The target is the alpha-ketoglutarate-dependent dioxygenase AlkB from Alteromonadaceae.

Target sequence: MQQCLFSNHNLQSLPLADAKVQYLANWLDNETADSLLHLFQRELNWSEAEIKIFGKMIKIPRLQAWYGDAGTNYTYSGVTMTSLPWHHELHKLKAKCEDQCGSSFNSVLANLYRHGQDSMGMHSDNEAELGIEPLIASVSLGEVRNFDFKHKINGEKFRLPLEHGSLLIMSAETQKYWQHGVAKTKKQVEPRINFTFRKILL

Starting minibinder sequence: SKEARRALREAEDLDVFVRILDEVNLSGFDDAELLEGYEKLAKRQVVAGEAFLAAGDLDKADRIYEKLAQTRARIAEAYAKQ

A model of the two together, with the target as the first chain:
């Protein structure tokens, strides 16, 4: 096996109309992906977010952590959260994504799915601070979880299992026309970490 | 203007809120709590839709109005049960 093949030769364009979505299953080799999974589970500042819904505090079904350049902030339900300074290994991962994409990133949202009941509802990454055609790099570590796409207008669906060490790149008008999410599952699954690298316009 | 920018920011927060609302379990709420919550949500969704239209964001306006229709259907169902 050519162990250094993290090249565009393996990058697969997905058959999604009105989108540009690319996927590379073995972007990180298994040894690197395993090492990063264990390191990030231990070292990232995971928190369980709650949101006030109809007068009660309700837990969001996942753990989250935010990292980014100084001055990158994220607003969630009227609360602005300041990104933490980059973890050294996250900053290296960011740089590797930038080399692959030919674009810069200044922020990452990390999500930890502890078990099958952790999930993320269907949405688009279309906040104003991301611009009109954001380029987004998504790195997955750990358990394979299905990533669901749904076209906003014609209802077309596409399901992609996001493999350990994989890279998903979403660009062009993908966020305009498609939603994506991670459904709950009754299967007994191991933890999954996802990193979503973004460029927040300042 | 400052008012327009604030209204748009609040609309975007509500857009996120409504998406999260679909993720969570509401079984801990009684019928009165849900009715009051949905009635308040519907009023905010109207304001958010107007803010998105004023900003020219037709996609977000369409999405919030679609969710508003769903919210109003739940309100109507609650009143029909009484």
């Amino acid at each position: 096996m050519q162990q250094c093949l993290f090249s565009n030769h393996n990058l697969q364009s997905l058959p999604l109309a009105d989108a540009k979505v690319q996927y590379l299953a073995n972007w990180l080799d298994n040894e690197t992906a395993d090492s990063l999974l264990h390191l990030f589970q231990r070292e990232l500042n995971w928190s369980e977010a709650e949101i006030k819904i109809f007068g009660k505090m309700i837990k969001i079904p996942r753990l989250q952590a935010w990292y980014g350049d100084a001055g990158t902030n994220y607003t969630y339900s009227g609360v602005t959260m300041t990104s933490l300074p980059w973890h050294h290994e996250l900053h290296k991962l960011k740089a590797k994504c930038e080399d692959q994409c030919g674009s810069s990133f200044n922020s990452v949202l990390a999500n930890l799915y502890r078990h099958g009941q952790d999930s993320m509802g269907m949405h688009s990454d279309n906040e104003a601070e991301l611009g009109i055609e954001p380029l987004i790099a998504s790195v997955s570590l750990g358990e394979v979880r299905n990533f669901d796409f749904k076209h906003k207008i014609n209802g077309e669906k596409f399901r992609l299992p996001l493999e350990h060490g994989s890279l998903l790149i979403m660009s062009a008008e993908t966020q305009k026309y498609w939603q994506h999410g991670v459904a709950k599952t009754k299967k007994q699954v191991e933890p999954r970490i996802n990193f979503t690298f973004r460029k927040i316009l300042l | 203007s400052k008012e327009a920018r604030r209204a748009l920011r609040e609309a975007e927060d509500l857009d996120v809120f409504v998406r999260i609302l679909d993720e969570v379990n509401l079984s801990g709420f009684d019928d009165a709590e849900l009715l009051e919550g949905y009635e308040k949500l519907a009023k905010r969704q109207v304001v958010a839709g107007e803010a998105f239209l004023a900003a020219g964001d037709l996609d977000k306006a369409d999405r919030i109005y679609e969710k508003l229709a769903q919210t109003r259907a739940r309100i109507a169902e609650a009143y029909a049960k009484q």

No experiment stands behind these structures or binding outcomes; all are computed predictions.

The first step tries E12R+D13A+V24A, and predicted engagement of the target wanes sharply. In the starting binder, loop residue V24 rests against target I53 and I58. On helix 1, E12 has no consistent partner and D13 only grazes target G78. The variant cannot be placed reliably. Shrinking V24 plausibly costs hydrophobic contact, although the substitutions are not tested separately.

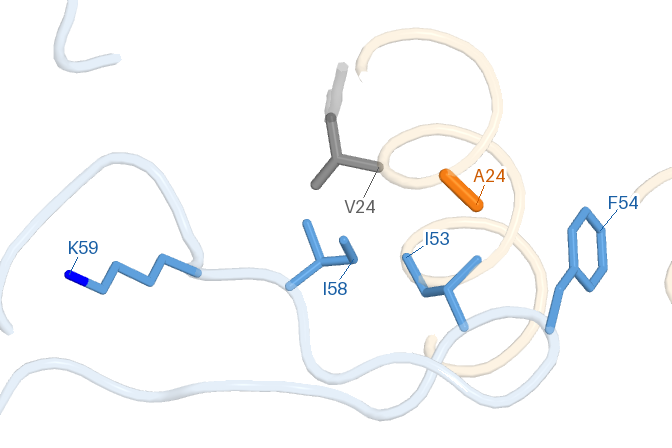
V24A overlaid on the earlier pose near target I53, F54, I58 and K59, with the old side chain gray, the new one orange and target residues blue. In every panel, a dashed line is a polar contact in that particular model; the text counts only contacts that most of the models share.

With F29R, predicted binding comes out far weaker than for the incumbent, still the starting design. Binder loop residue F29 lies against target I53, F54, K56 and I58, while the arginine variant has no dependable binding mode. A positive charge probably suits neither these nonpolar side chains nor the lysine.

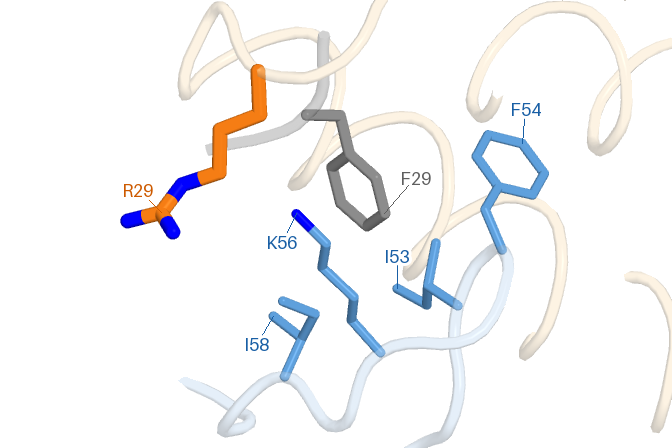
F29R overlaid on the earlier pose, with target I53, F54, K56 and I58.

The computed outcome of L21F+F29D+D59T is a large loss of binding. Binder L21, on helix 1, originally meets target I53 and F54, whereas D59 on helix 3 makes no lasting contact. The new arrangement is uncertain. Putting a carboxylate in place of the F29 ring is a likely cost, though the other substitutions may contribute.

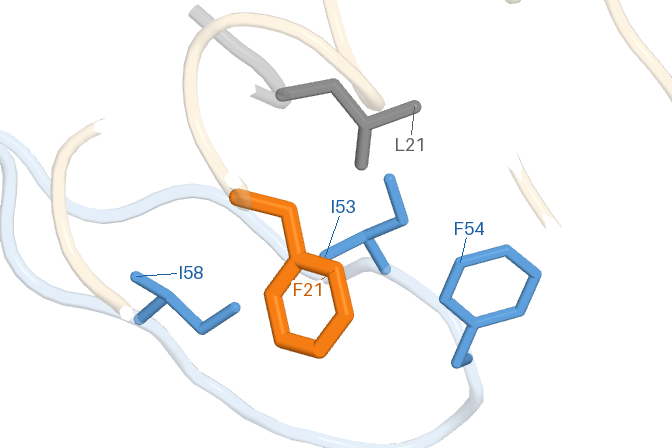
L21F beside target I53, F54 and I58.

The V24Y+L34I+K60R variant probably binds much worse, as modelled. In the incumbent, V24 touches target I53 and I58, L34 on helix 2 leans on target F54, and K60 on helix 3 brushes target N126. No trustworthy complex emerges afterward. A bulky tyrosine or a differently branched isoleucine could disturb the hydrophobic fit.

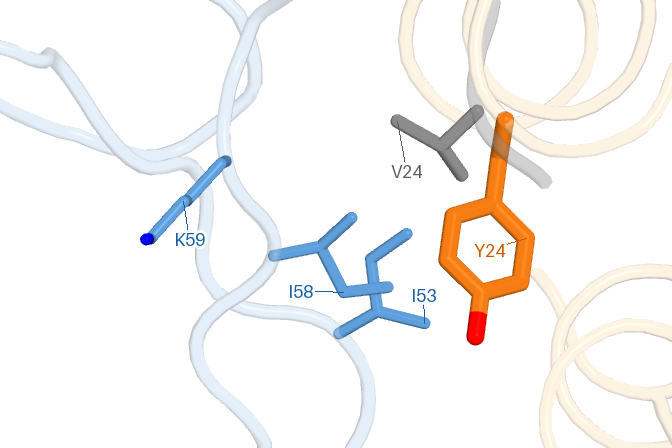
V24Y beside target I53, I58 and K59.

According to the prediction, the D13E variant binds better than the incumbent. Lengthening this acidic side chain on helix 1 removes its faint contact with target G78 and supplies no steady replacement. Binder V16 also loses its packing against target Y76, as does binder I20 against target I60. These contacts do not explain the gain. D13E is carried forward.

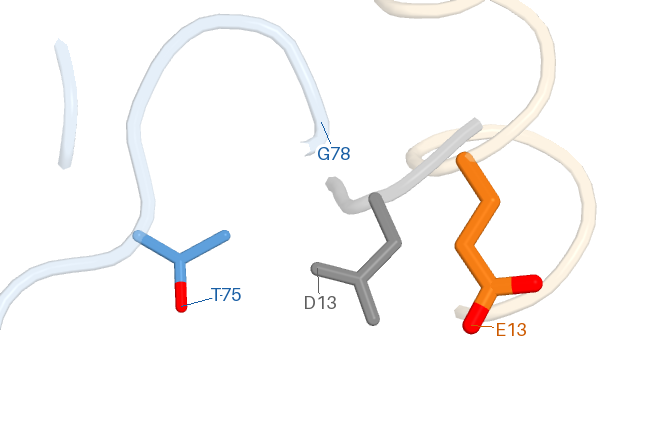
D13E near target T75 and G78.

In the calculations, F29R on the D13E background appears to compromise binding severely. The binder gives up the ring that meets target I53, F54, K56 and I58, and again finds no convincing placement. This patch still seems to favor a nonpolar partner, and F29 stays.

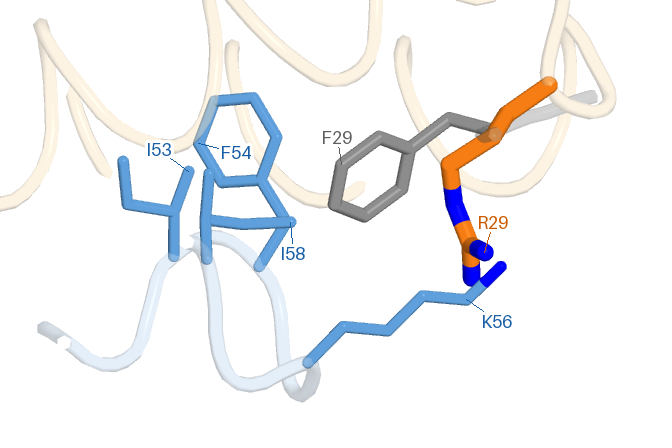
F29R superimposed on the earlier pose, among target I53, F54, K56 and I58.

With V16I, modelled engagement of the target persists essentially unchanged. The valine on binder helix 1 sits against target S77, while isoleucine only skims target T75 and S77. An extra methylene apparently offers little beside these small polar residues, and the incumbent keeps V16.

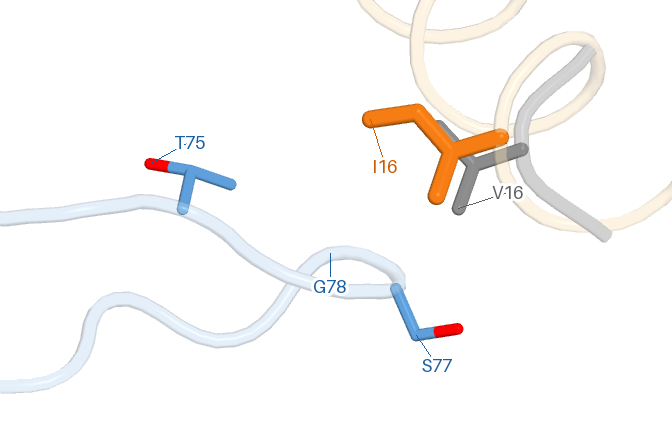
V16I near target T75, S77 and G78.

With V24D, computed binding comes out much weaker than for the incumbent. The binder's loop valine contacts target I53 and I58, but the aspartate variant cannot be positioned with confidence. Isoleucine side chains cannot compensate a carboxylate for lost water, which may explain the result. V24 is retained.

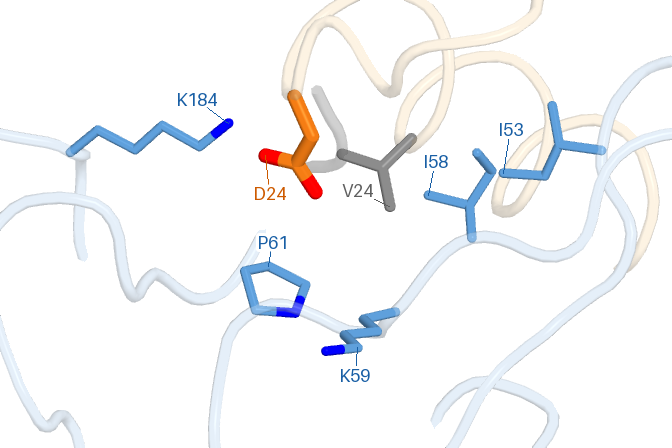
V24D overlaid on the earlier pose, with target I53, I58, K59, P61 and K184.

The predicted outcome of D15M+N25D+R63E is a gain in binding. On binder helix 3, R63 sits near the similarly charged target K152, whereas E63 lightly touches target N126 and Q179. Position 15 on helix 1 has no steady contact either way, and loop position 25 keeps a glancing contact with target I58 while leaving K184. Elsewhere, binder V16 regains target Y76, and binder R19 gains a hydrogen bond to target N126. Relief of charge repulsion is a reasonable inference, but R63E is not tested alone. All three substitutions enter the incumbent.

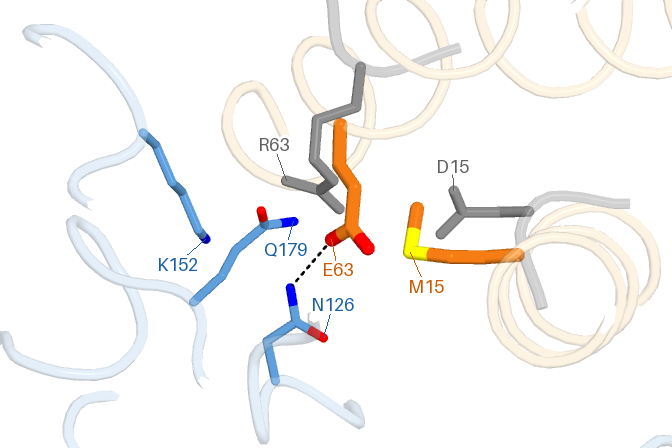
R63E and D15M, with target N126, K152 and Q179.

Made in this new incumbent, the F29R variant is expected to bind worse. The loop arginine hydrogen-bonds to the backbone of target I53 and F54 and lies along K56, bringing positive charges together. Binder L26 picks up target I53, but the backbone of binder G28 loses its hydrogen bond to target K56. The new polar contacts seem not to repay the lost aromatic packing, and the substitution is dropped.

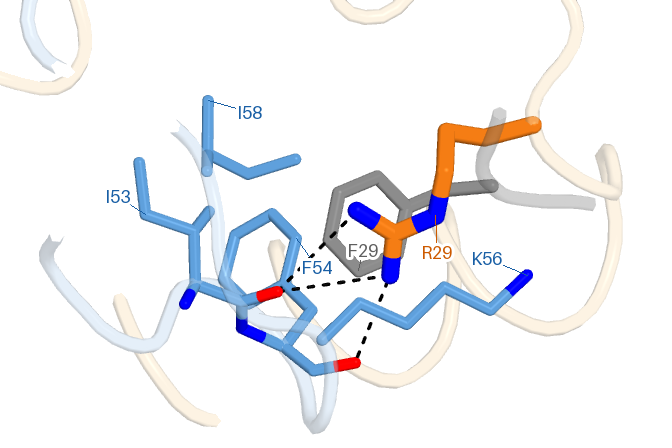
F29R beside target I53, F54, K56 and I58.

According to the prediction, V24Y alone binds far worse than the incumbent. Where the loop valine meets target I53 and I58, tyrosine also reaches I51, K59, I60 and P61. Binder L41 gains target F54, but binder L21 loses it, and binder E23 leaves target P61. The large ring may shift its neighbors out of position, so touching more of the target need not mean fitting better. V24 stays.

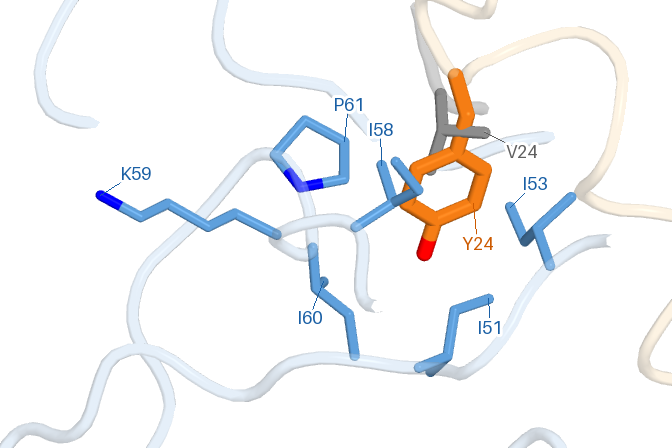
V24Y among target I51, I53, I58, K59, I60 and P61.

As computed, F17Y+L21V+K67R appears to boost binding. On binder helix 1, Y17 covers target I51 as well as the I53 that phenylalanine touched. The smaller V21 keeps target I53 but releases F54, which binder L41 now meets. On helix 3, R67 turns a marginal contact with target M122 into a hydrogen bond to its backbone. Meanwhile, binder E23 loses packing against target M120 and G121, and binder V24 against target I53. Repacking, the new hydrogen bond or both could account for the gain, and the substitutions are carried forward together.

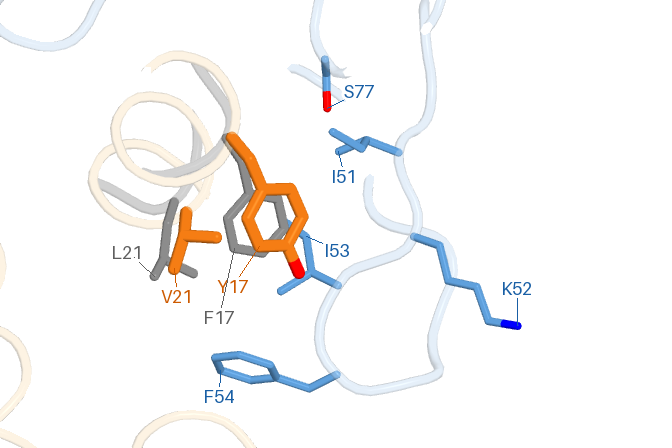
F17Y and L21V, with target I51, K52, I53, F54 and S77.

Predicted engagement by the E23Q+D59S+R67Y variant falls steeply. On binder helix 1, E23 forms a salt bridge with target R62 and a hydrogen bond to the G121 backbone; Q23 instead hydrogen-bonds to R62 and rests against P61, M120 and G121. On helix 3, D59 has a salt bridge with target K152 and a hydrogen bond to N126, while S59 hydrogen-bonds to K152 and the K176 backbone. Binder Y67 preserves the bond to the target M122 backbone. Neutralizing both acids may be the main cost, even though binder E63 now pairs with target K152, but this step cannot apportion the loss. The incumbent stands.

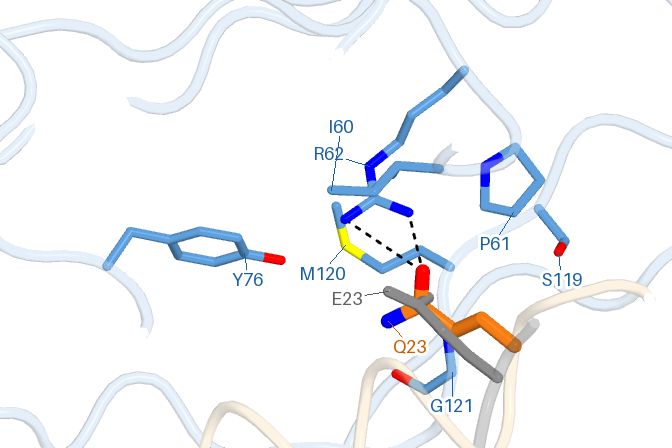
E23Q near target P61, R62, M120 and G121.

With E33Y, modelled binding comes out weaker than for the incumbent. E33, on binder helix 2, forms a salt bridge with target K56, whereas tyrosine finds no stable partner. New packing of binder L26 against target I53 and I58 apparently fails to replace the charge pair, so E33 is kept.

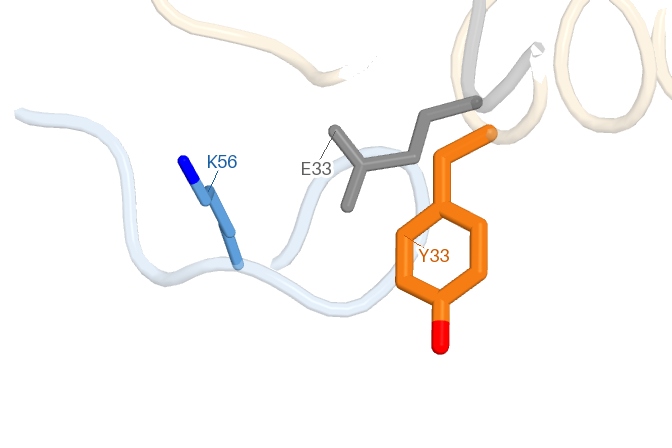
E33Y beside target K56.

The computed outcome of L34I is a loss of binding. Leucine on binder helix 2 nestles against target F54, which isoleucine scarcely reaches. Binder L41 also loses F54. Binder R19 gives up hydrogen bonds to target N126 and the S124 backbone, and approaches the positively charged target R62. Moving the branch closer to the backbone seems to alter the fit well beyond this position, and L34 remains.

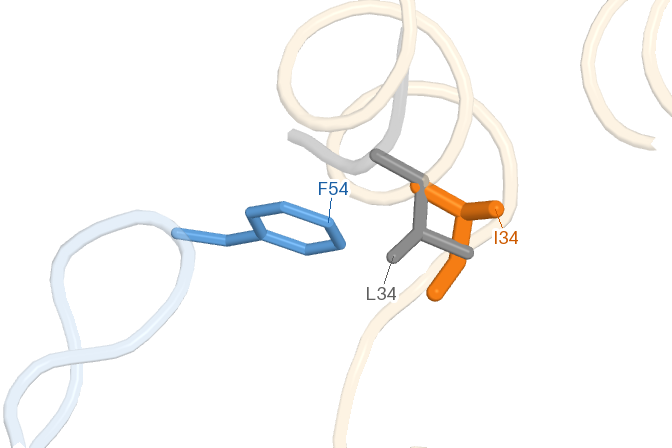
L34I beside target F54.

The best design overall carries D13E+D15M+F17Y+L21V+N25D+R63E+K67R. It is predicted to bind far better than the starting design, with a confidently modelled interface.

Final sequence: SKEARRALREAEELMVYVRIVDEVDLSGFDDAELLEGYEKLAKRQVVAGEAFLAAGDLDKADEIYERLAQTRARIAEAYAKQ

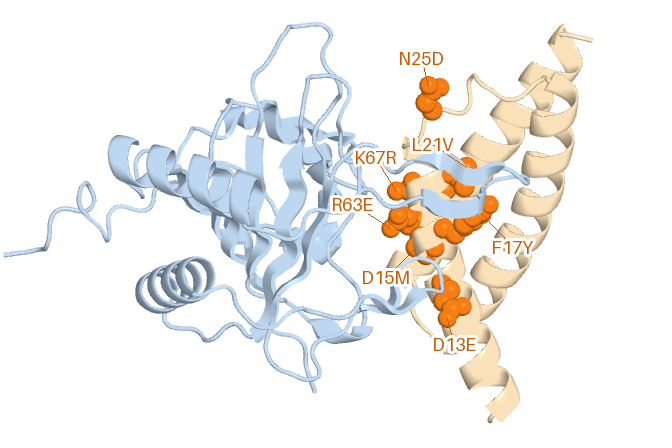
The whole final complex, with the target pale blue, the binder pale orange and side chains that differ from the start as orange spheres.

Against this target, the predictions favor a closely fitted nonpolar surface. Binder V16, Y17, I20 and V21 together cover target I51, I53, I60 and Y76, while binder F29, L34, Y38 and L41 surround target F54. Among the residues tried, the binder does best with a compact valine at 24, against target I58, an aromatic ring at 29 and leucine at 34.

Around that surface, the predictions favor acids at binder positions 23, 33 and 59, facing target R62, K56 and K152, respectively. Hydrogen-bond donors complete the modelled interface, with binder R19 reaching target S124 and N126, binder K60 reaching N126, and binder R67 reaching M122. They argue against charge at binder positions 24 or 29, a bulky ring at 24, beta branching at 34, removal of the salt-bridging acids and, more tentatively, a positive charge next to target K152.